Nanobody edits against high-potential iron-sulfur protein

Target, high-potential iron-sulfur protein from Thiohalocapsa: MNPIDRRKFLFQVAAGASALAMARFVGAEEAKPDLDPNDAYAKAMGFVTDTANADAEKFPKHSMDQSCAKCQLFQAPEGAEKGPCSFFGGRQVPATGWCRNFKPKNAA

Starting nanobody, numbered sequentially along the chain: EVQLVESGGGLVQAGGSLRLSCAASGSISNVLNTGWYRQAPGKQRVVVASILSDGEIFYSNSVKGRFTISRDNAKNTVYLQMNSLKPEDTAVYYCWLITESGNEYWGQGTQVTVSS

Predicted complex (target, then binder):
């Protein structure tokens, strides 16, 4: 009983140049991964998953009332526990997180 | 509407140089960051270099010391000078810009191929 082999076979039969092209553009836009806190760019921007862990010596403008939930660049509905961050290309950040690019939502 | 137009990609031998340009057409206000990403075959798109509105610059470790990002505000153009190119630098290079309000713009990408 080889259901995986049937699945592979069906993909191979459908795998004309069109199928490869469709897989290329469909998968890239809909499934942005979580931002890795160990990513070098994220580290350079001071990203932490909890604002309490921000390096206030390196980033003296940090304060405890700043978080991704309150950031202009956080593109998630109110109350969401994580969501896309525009600065990081739509990769997901936790609502409790922080980075040096924090912009308060009502910074008029 | 903002459009980013890239130029300067191509084929170059290892040890050579290329200069990428990215010109922004249209009105841009409140730029937060601009820069360059690249995507090698089968890999994730990753940042290469960026320049923040306050002038702070990031380089990935793989290009630091070899690549230089610069900006000409009069021409609304950002440049990437790529020196000492290696085969590992082969990728599609994308220009990127984000505003303080979170509006994000990408170029179409320009191929850079470094032959040994």
């Amino acid at each position: 009983m080889n259901p995986i082999d049937r699945r592979k076979f069906l993909f191979q039969v459908a795998a004309g140049a069109s199928a490869l092209a469709m897989a290329r553009f469909v998968g890239a836009e809909e499934a942005k991964p979580d931002l890795d806190p160990n990513d070098a760019y994220a580290k350079a921007m001071g990203f932490v998953t909890d604002t309490a862990n921000a390096d206030a010596e390196k980033f003296p403008k940090h304060s405890m009332d700043q978080s991704c939930a309150k950031c202009q660049l956080f593109q998630a509905p109110e109350g969401a526990e994580k969501g896309p961050c525009s600065f990081f290309g739509g990769r997901q950040v936790p609502a409790t997180g922080w980075c040096r690019n924090f912009k308060p939502k009502n910074a008029a | 509407e903002v459009q980013l137009v890239e130029s300067g990609g191509g084929l170059v031998q290892a040890g050579g140089s290329l200069r990428l340009s990215c010109a922004a057409s249209g009105s841009i206000s409140n730029v937060l960051n601009t820069g360059w990403y690249r995507q090698a075959p089968g890999k994730q798109r990753v940042v290469v270099a960026s320049i923040l509105s306050d002038g702070e610059i990031f380089y990935s470790n793989s290009v630091k010391g070899r690549f230089t990002i610069s900006r000409d505000n009069a021409k609304n153009t950002v440049y990437l000078q790529m020196n000492s190119l290696k085969p590992e630098d082969t990728a599609v290079y994308y220009c990127w810009l984000i505003t303080e309000s979170g509006n994000e713009y990408w170029g179409q990408g320009t191929q850079v191929t470094v032959s040994s």

All structures and outcomes here come from computed predictions, and no affinity was measured.

Round 1. The binder edits were p.Ser50Val/p.Phe58Met/p.Ser101Ala. In CDR2, Ser50 had hydrogen-bonded to target Tyr41, and Phe58 had rested on target Ala40, Tyr41 and Ala44; CDR3's Ser101 only grazed the target. With these introduced, predicted affinity fell sharply. No reliable pose emerged, but removing a hydroxyl and a ring beside target Tyr41 plausibly hurt.

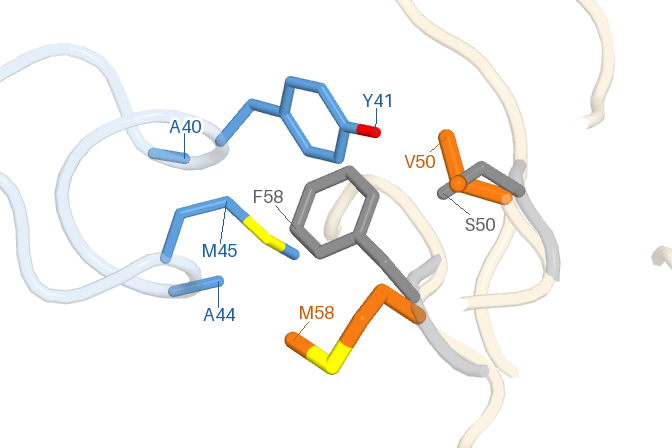
Binder p.Phe58Met/p.Ser50Val overlaid on the earlier pose near target Tyr41 and Ala44, with old side chains gray, new ones orange and target residues blue. Dashes in these pictures mark polar contacts in a single prediction; the text goes by what most predictions agree on, which may be fewer bonds.

Round 2. In p.Asp54Asn/p.Phe58Asn/p.Thr99Gly, the binder exchanged CDR2's Asp54, salt-bridged to target Arg100, along with Phe58 and the peripheral Thr99. The predicted effect was strongly unfavorable. Placement became uncertain; asparagine supplies neither aspartate's charge nor phenylalanine's nonpolar surface.

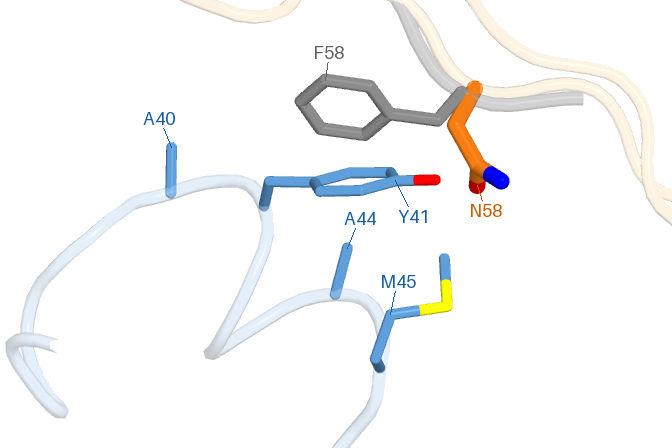
Binder p.Phe58Asn overlaid on the earlier pose near target Ala40, Tyr41 and Ala44.

Round 3. Next came p.Asn33Asp/p.Ser50Arg/p.Glu104Arg. Binder Asn33, in CDR1, had hydrogen-bonded to target Tyr41 as Ser50 did, and touched target Phe87; Glu104 was marginal. The modeled complex was greatly destabilized. It had no trustworthy pose, perhaps because charges were forced against two aromatic rings.

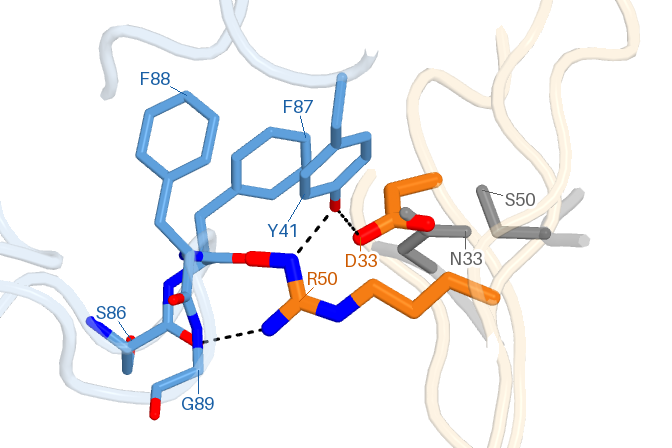
Binder p.Ser50Arg/p.Asn33Asp near target Tyr41 and Phe87.

Round 4. The edits p.Leu32Met/p.Glu56Asp/p.Phe58Leu replaced binder residues contacting target Phe87, Arg100 and the Tyr41 helix, respectively. The computed effect on binding was unfavorable. Asp56 kept the salt bridge, but Met32 lay against target Leu73 and Lys103, and Leu58 traded target Ala40 for Met45. Binder Asn33 switched its hydrogen bond to target Asn101, and Ile98 left target Phe87, suggesting a looser hold on both target rings.

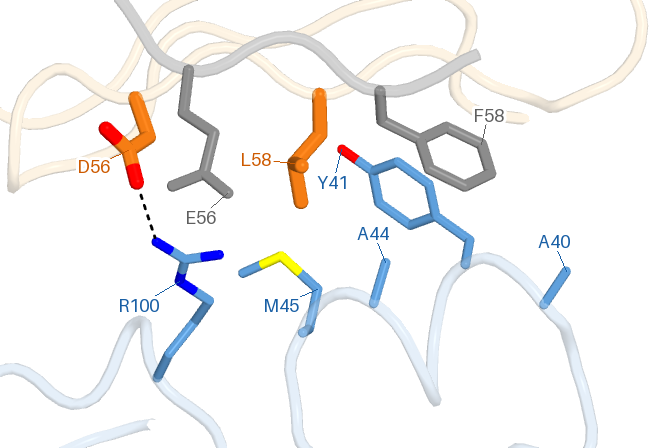
Binder p.Phe58Leu/p.Glu56Asp near target Tyr41, Met45 and Arg100.

Round 5. With p.Asn33Leu/p.Asp54Glu, the binder changed partners of target Tyr41 and Arg100. The prediction flagged a possible large affinity loss. No dependable pose remained. Leucine's side chain cannot hydrogen-bond, and glutamate may be too long for this salt bridge.

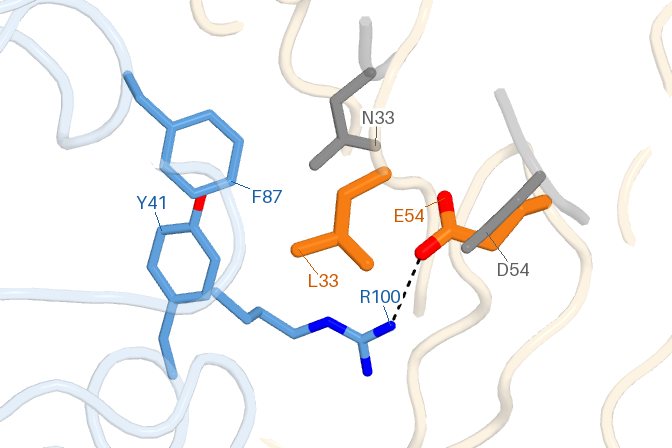
Binder p.Asn33Leu/p.Asp54Glu near target Tyr41, Phe87 and Arg100.

Round 6. The pair p.Leu52Asp/p.Gly102Leu altered binder Leu52, nestled among target Met45, Phe87 and Arg100, and Gly102, which skimmed target Leu73 and Ser86. Predicted affinity dropped steeply. The pose was unresolved; burying a carboxylate or crowding the CDR3 backbone could each explain it.

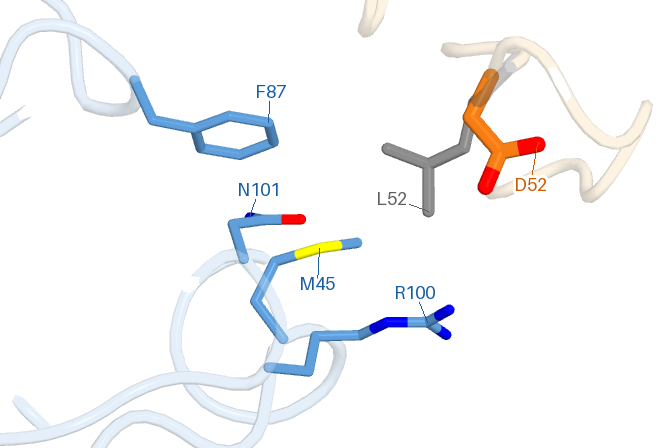
Binder p.Leu52Asp overlaid on the earlier pose near target Met45, Phe87 and Arg100.

Round 7. In p.Asn33Arg/p.Asp54Ser/p.Thr99Ile, the binder replaced a hydrogen-bond partner of target Tyr41, a salt-bridge partner of target Arg100 and a residue brushing target Leu73. The computed result was very unfavorable. Docking was uncertain, plausibly because serine is uncharged and the added arginine could repel target Arg100.

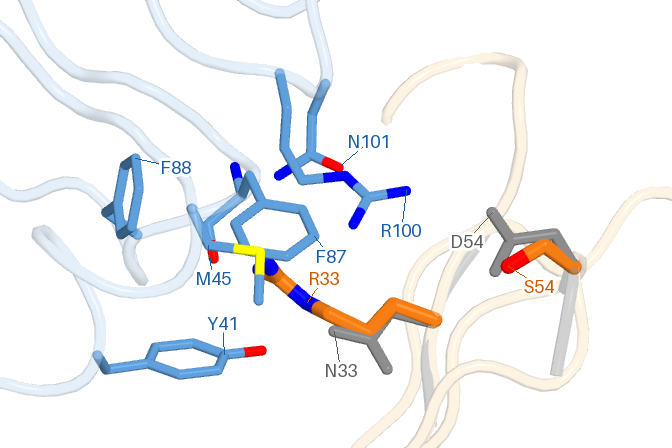
Binder p.Asn33Arg/p.Asp54Ser overlaid on the earlier pose near target Tyr41 and Arg100.

Round 8. Before p.Leu32Ile/p.Glu100Phe, binder Leu32 had leaned on target Phe87 and Glu100 on target Lys103. The modeled complex was destabilized. Without a reliable pose, the cause was unclear, though isoleucine's branching near the backbone might fit poorly.

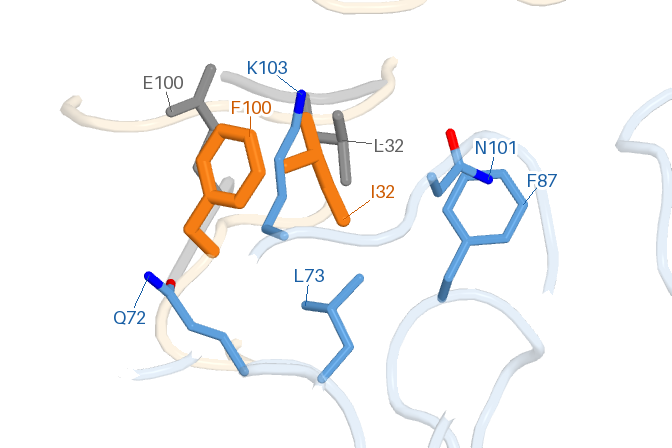
Binder p.Leu32Ile/p.Glu100Phe near target Phe87 and Lys103.

Round 9. The edits p.Ser50Lys/p.Asp54Ser changed the binder's polar links to target Tyr41 and Arg100. The predicted effect on binding was strongly unfavorable. No convincing pose appeared; lysine probably overfilled serine's space while the salt bridge disappeared.

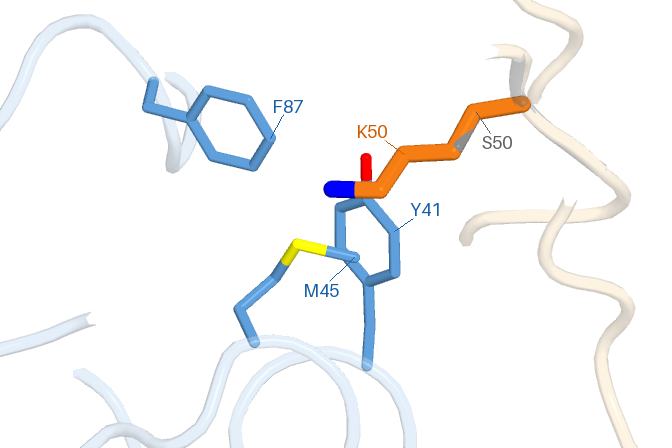
Binder p.Ser50Lys overlaid on the earlier pose near target Tyr41, Met45 and Phe87.

Round 10. With p.Leu52Tyr/p.Ile98Val, the binder changed two residues touching target Phe87, one from CDR2 and one from CDR3. The model flagged a possible major affinity loss. Placement was doubtful, and tyrosine may be too bulky between target Met45 and Phe87.

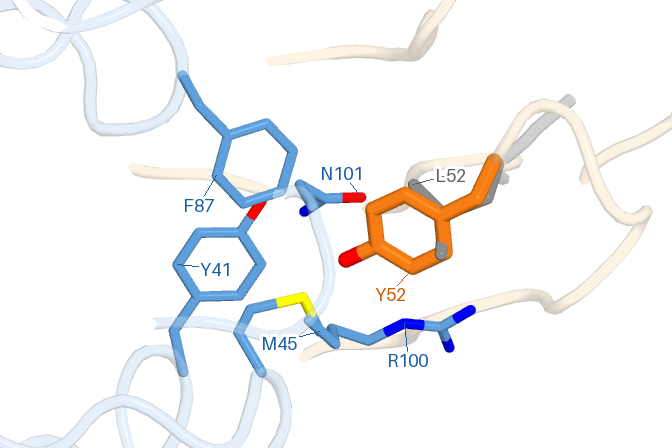
Binder p.Leu52Tyr near target Met45, Phe87 and Arg100.

Round 11. Before p.Glu56Tyr/p.Ser101Lys, binder Glu56 had formed a second salt bridge to target Arg100, and Ser101 had brushed target Gln72 and Leu73. Predicted affinity rose, making this the current lead. Tyr56 lay against target Met45 and Arg100, while Lys101 stayed peripheral and binder Leu52 left target Phe87. With Asp54 still supplying charge, a ring may have been more useful than another acid.

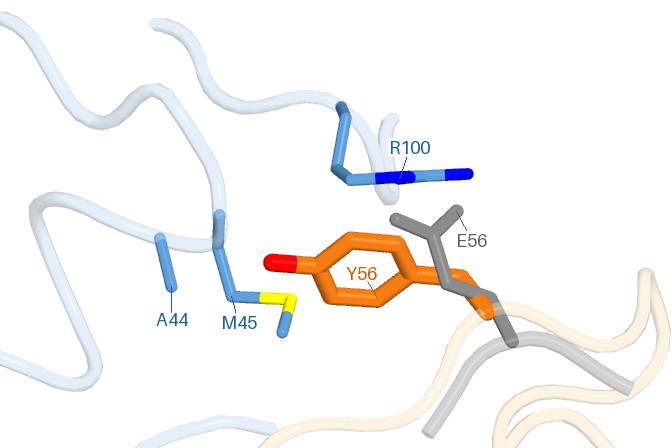
Binder p.Glu56Tyr near target Ala44, Met45 and Arg100.

Round 12. The pair p.Phe58Tyr/p.Lys101Ser added a hydroxyl to the binder ring on the target's Tyr41 helix and restored the peripheral serine. There was essentially no predicted effect, so the current lead stayed. Both positions kept their contacts, hinting that Tyr56 had mattered more than Lys101.

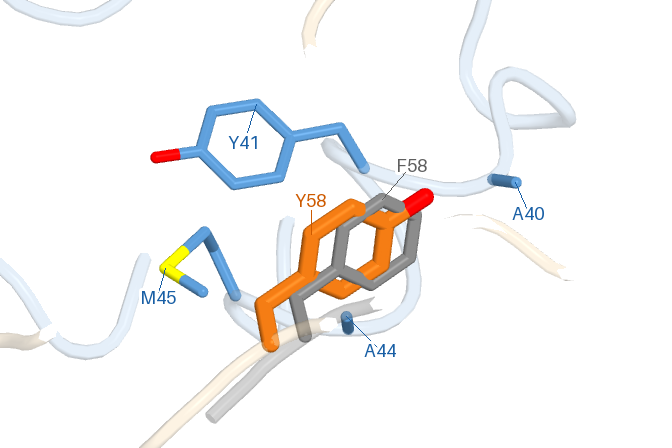
Binder p.Phe58Tyr near target Ala40, Tyr41 and Ala44.

Round 13. In p.Phe58Tyr/p.Asn103Arg/p.Glu104Gln, that ring edit joined changes to binder Asn103, which had no steady contact, and Glu104, which grazed target Ser86 and Gly89. The modeled complex was about as stable as the current lead's. Tyr58 traded target Ala40 for Met45, and binder Gly102's backbone hydrogen-bonded to target Ser86. Arg103 and Gln104 remained peripheral, which may explain the tolerance.

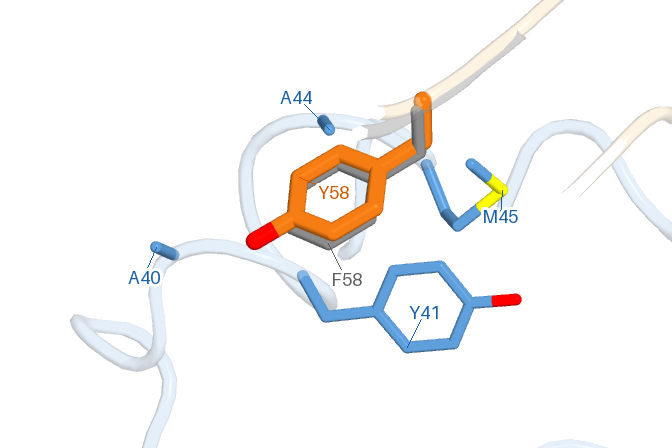
Binder p.Phe58Tyr near target Tyr41, Ala44 and Met45.

Round 14. The set p.Phe58Tyr/p.Ile98Val/p.Glu100Ser changed the same binder ring, Ile98 on target Ser86 and Phe87, and Glu100, now salt-bridged to target Lys103. The computed effect on binding was neutral. Tyr58 and Val98 kept their partners. The bridge vanished, but binder Leu32 reached target Leu73 and Lys103, perhaps compensating. Valine's acceptability here cast suspicion on Tyr52 in round 10.

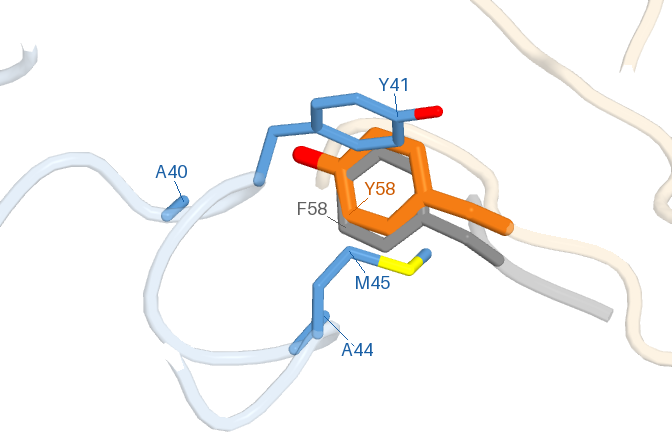
Binder p.Phe58Tyr beside target Ala40, Tyr41 and Ala44.

Round 15. The edits p.Asp54Glu/p.Gly102Glu lengthened the binder's acid facing target Arg100 and replaced the glycine near target Ser86. The prediction flagged a possible severe affinity loss. No reliable pose formed, suggesting that charge alone was insufficient at 54, that 102 lacked room, or both.

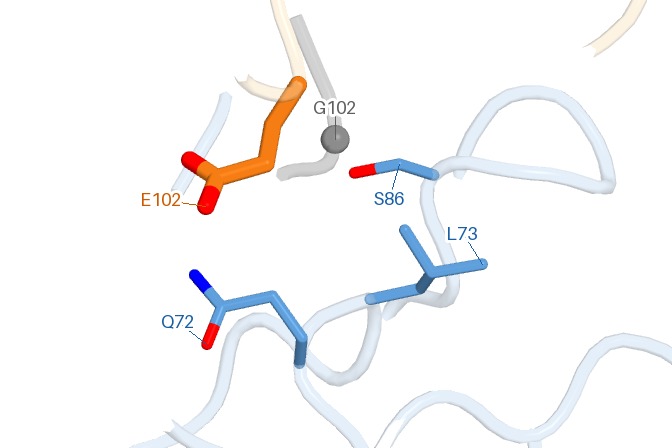
Binder p.Gly102Glu overlaid on the earlier pose near target Gln72, Leu73 and Ser86.

Round 16. The combination p.Phe58Tyr/p.Ile98Val/p.Glu104Gln revisited binder residues on the target's Tyr41 helix, on target Ser86 and Phe87, and near target Gly89. Predicted affinity rose, and this became the current lead. The pose shifted, with Gln104 settling on target Gly89. Binder Leu32, Ser50 and Leu52 gained packing against target Leu73, Tyr41 and Phe87, respectively, while Tyr56 eased off target Arg100. Each edit had appeared in a neutral round, so the benefit probably came from their combined fit.

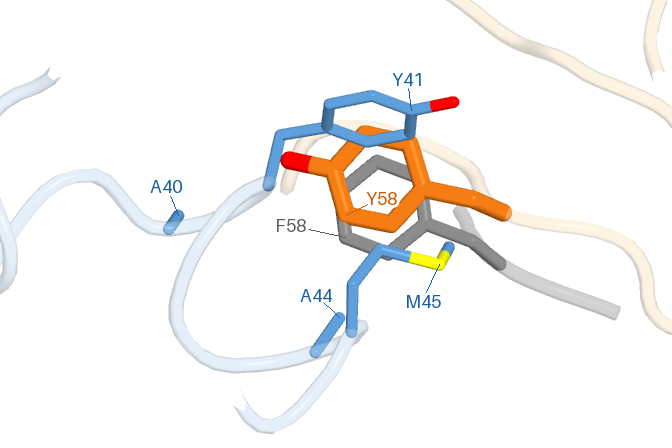
Binder p.Phe58Tyr with target Ala40, Tyr41, Ala44 and Met45.

Round 17. In p.Ser50Ala/p.Tyr58Leu/p.Gly102Thr, the binder changed two partners of target Tyr41 and the glycine whose backbone hydrogen-bonded to target Ser86. The predicted effect was strongly unfavorable. The pose was indeterminate. Even small alanine failed to rescue position 50, consistent with a role for the hydroxyl, though the other edits could be responsible.

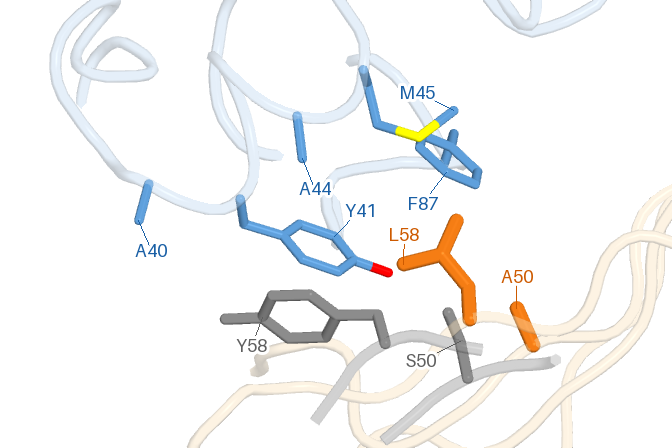
Binder p.Tyr58Leu/p.Ser50Ala near target Tyr41 and Ala44.

Round 18. Before p.Asn33Phe/p.Asn103Arg, binder Asn33 had hydrogen-bonded to target Tyr41 and touched target Phe87, while Asn103 had no steady partner. The modeled complex was stabilized, giving a new current lead. In a shifted pose, Phe33 contacted target Leu73, Phe87 and Asn101, apparently taking over from binder Leu32. Arg103 merely grazed target Ser86, and binder Gly102 added a backbone hydrogen bond to target Gln75. A broad ring may have repaid the lost hydrogen bond in a way leucine could not.

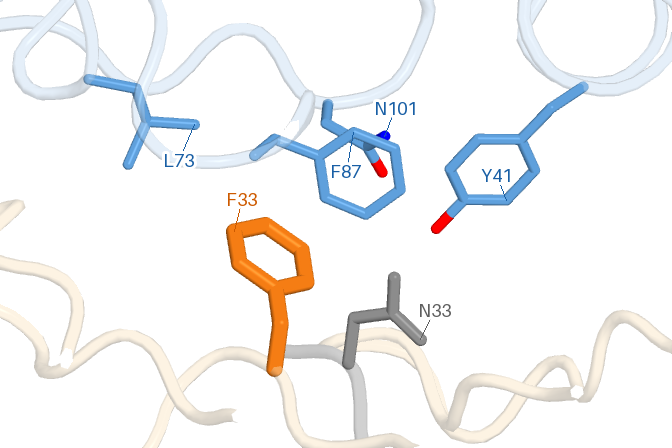
Binder p.Asn33Phe near target Leu73, Phe87 and Asn101.

Round 19. The edits p.Phe33Gln/p.Tyr56Phe/p.Lys101His replaced that binder ring, Tyr56 skimming target Met45 and Arg100, and Lys101, whose backbone hydrogen-bonded to target Gln72. The computed effect on binding was unfavorable. Gln33 restored the bond to target Tyr41 and Phe56 packed on target Met45 and Arg100, but the backbone bonds to target Gln72 and Gln75 disappeared. This partial return to the older arrangement supported a role for Phe33 without isolating it.

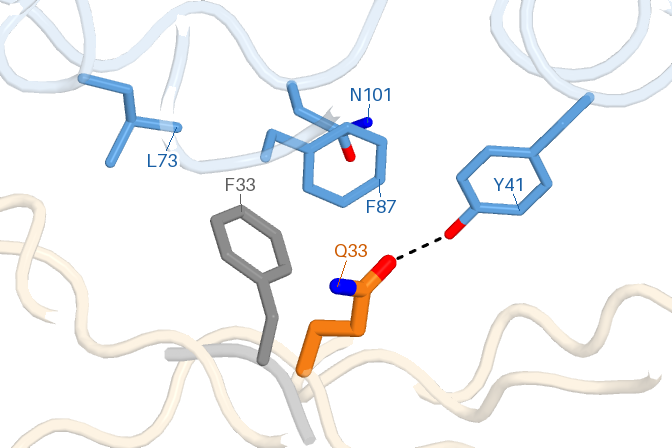
Binder p.Phe33Gln near target Tyr41, Leu73 and Phe87.

The best design came from round 18 and carried p.Asn33Phe/p.Glu56Tyr/p.Phe58Tyr/p.Ile98Val/p.Ser101Lys/p.Asn103Arg/p.Glu104Gln. It was predicted to bind far better than the start, with moderate confidence in its interface.

Final sequence: EVQLVESGGGLVQAGGSLRLSCAASGSISNVLFTGWYRQAPGKQRVVVASILSDGYIYYSNSVKGRFTISRDNAKNTVYLQMNSLKPEDTAVYYCWLVTEKGRQYWGQGTQVTVSS

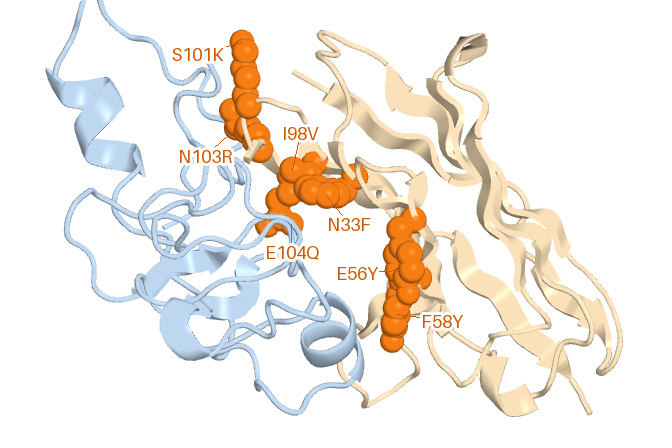
The final complex, with the target pale blue, the binder pale orange and side chains differing from the start as orange spheres.

The predictions favored enclosing target Tyr41 and Phe87 with mostly nonpolar binder residues. Tyr41 took Val47, a hydrogen bond from Ser50 and a ring at 58, while Phe87 took Phe33, Leu52 and Trp96. Target Arg100 was best served by binder Asp54, with tyrosine preferred nearby at 56. In CDR3, Val98 and Gln104 suited target Ser86 and Gly89, and the backbone at 101 and 102 supplied hydrogen bonds. The predictions argued against replacing binder Ser50, Leu52, Asp54 or Gly102, putting charge at 33, or removing the ring at 58, although these were only ever tested alongside other edits.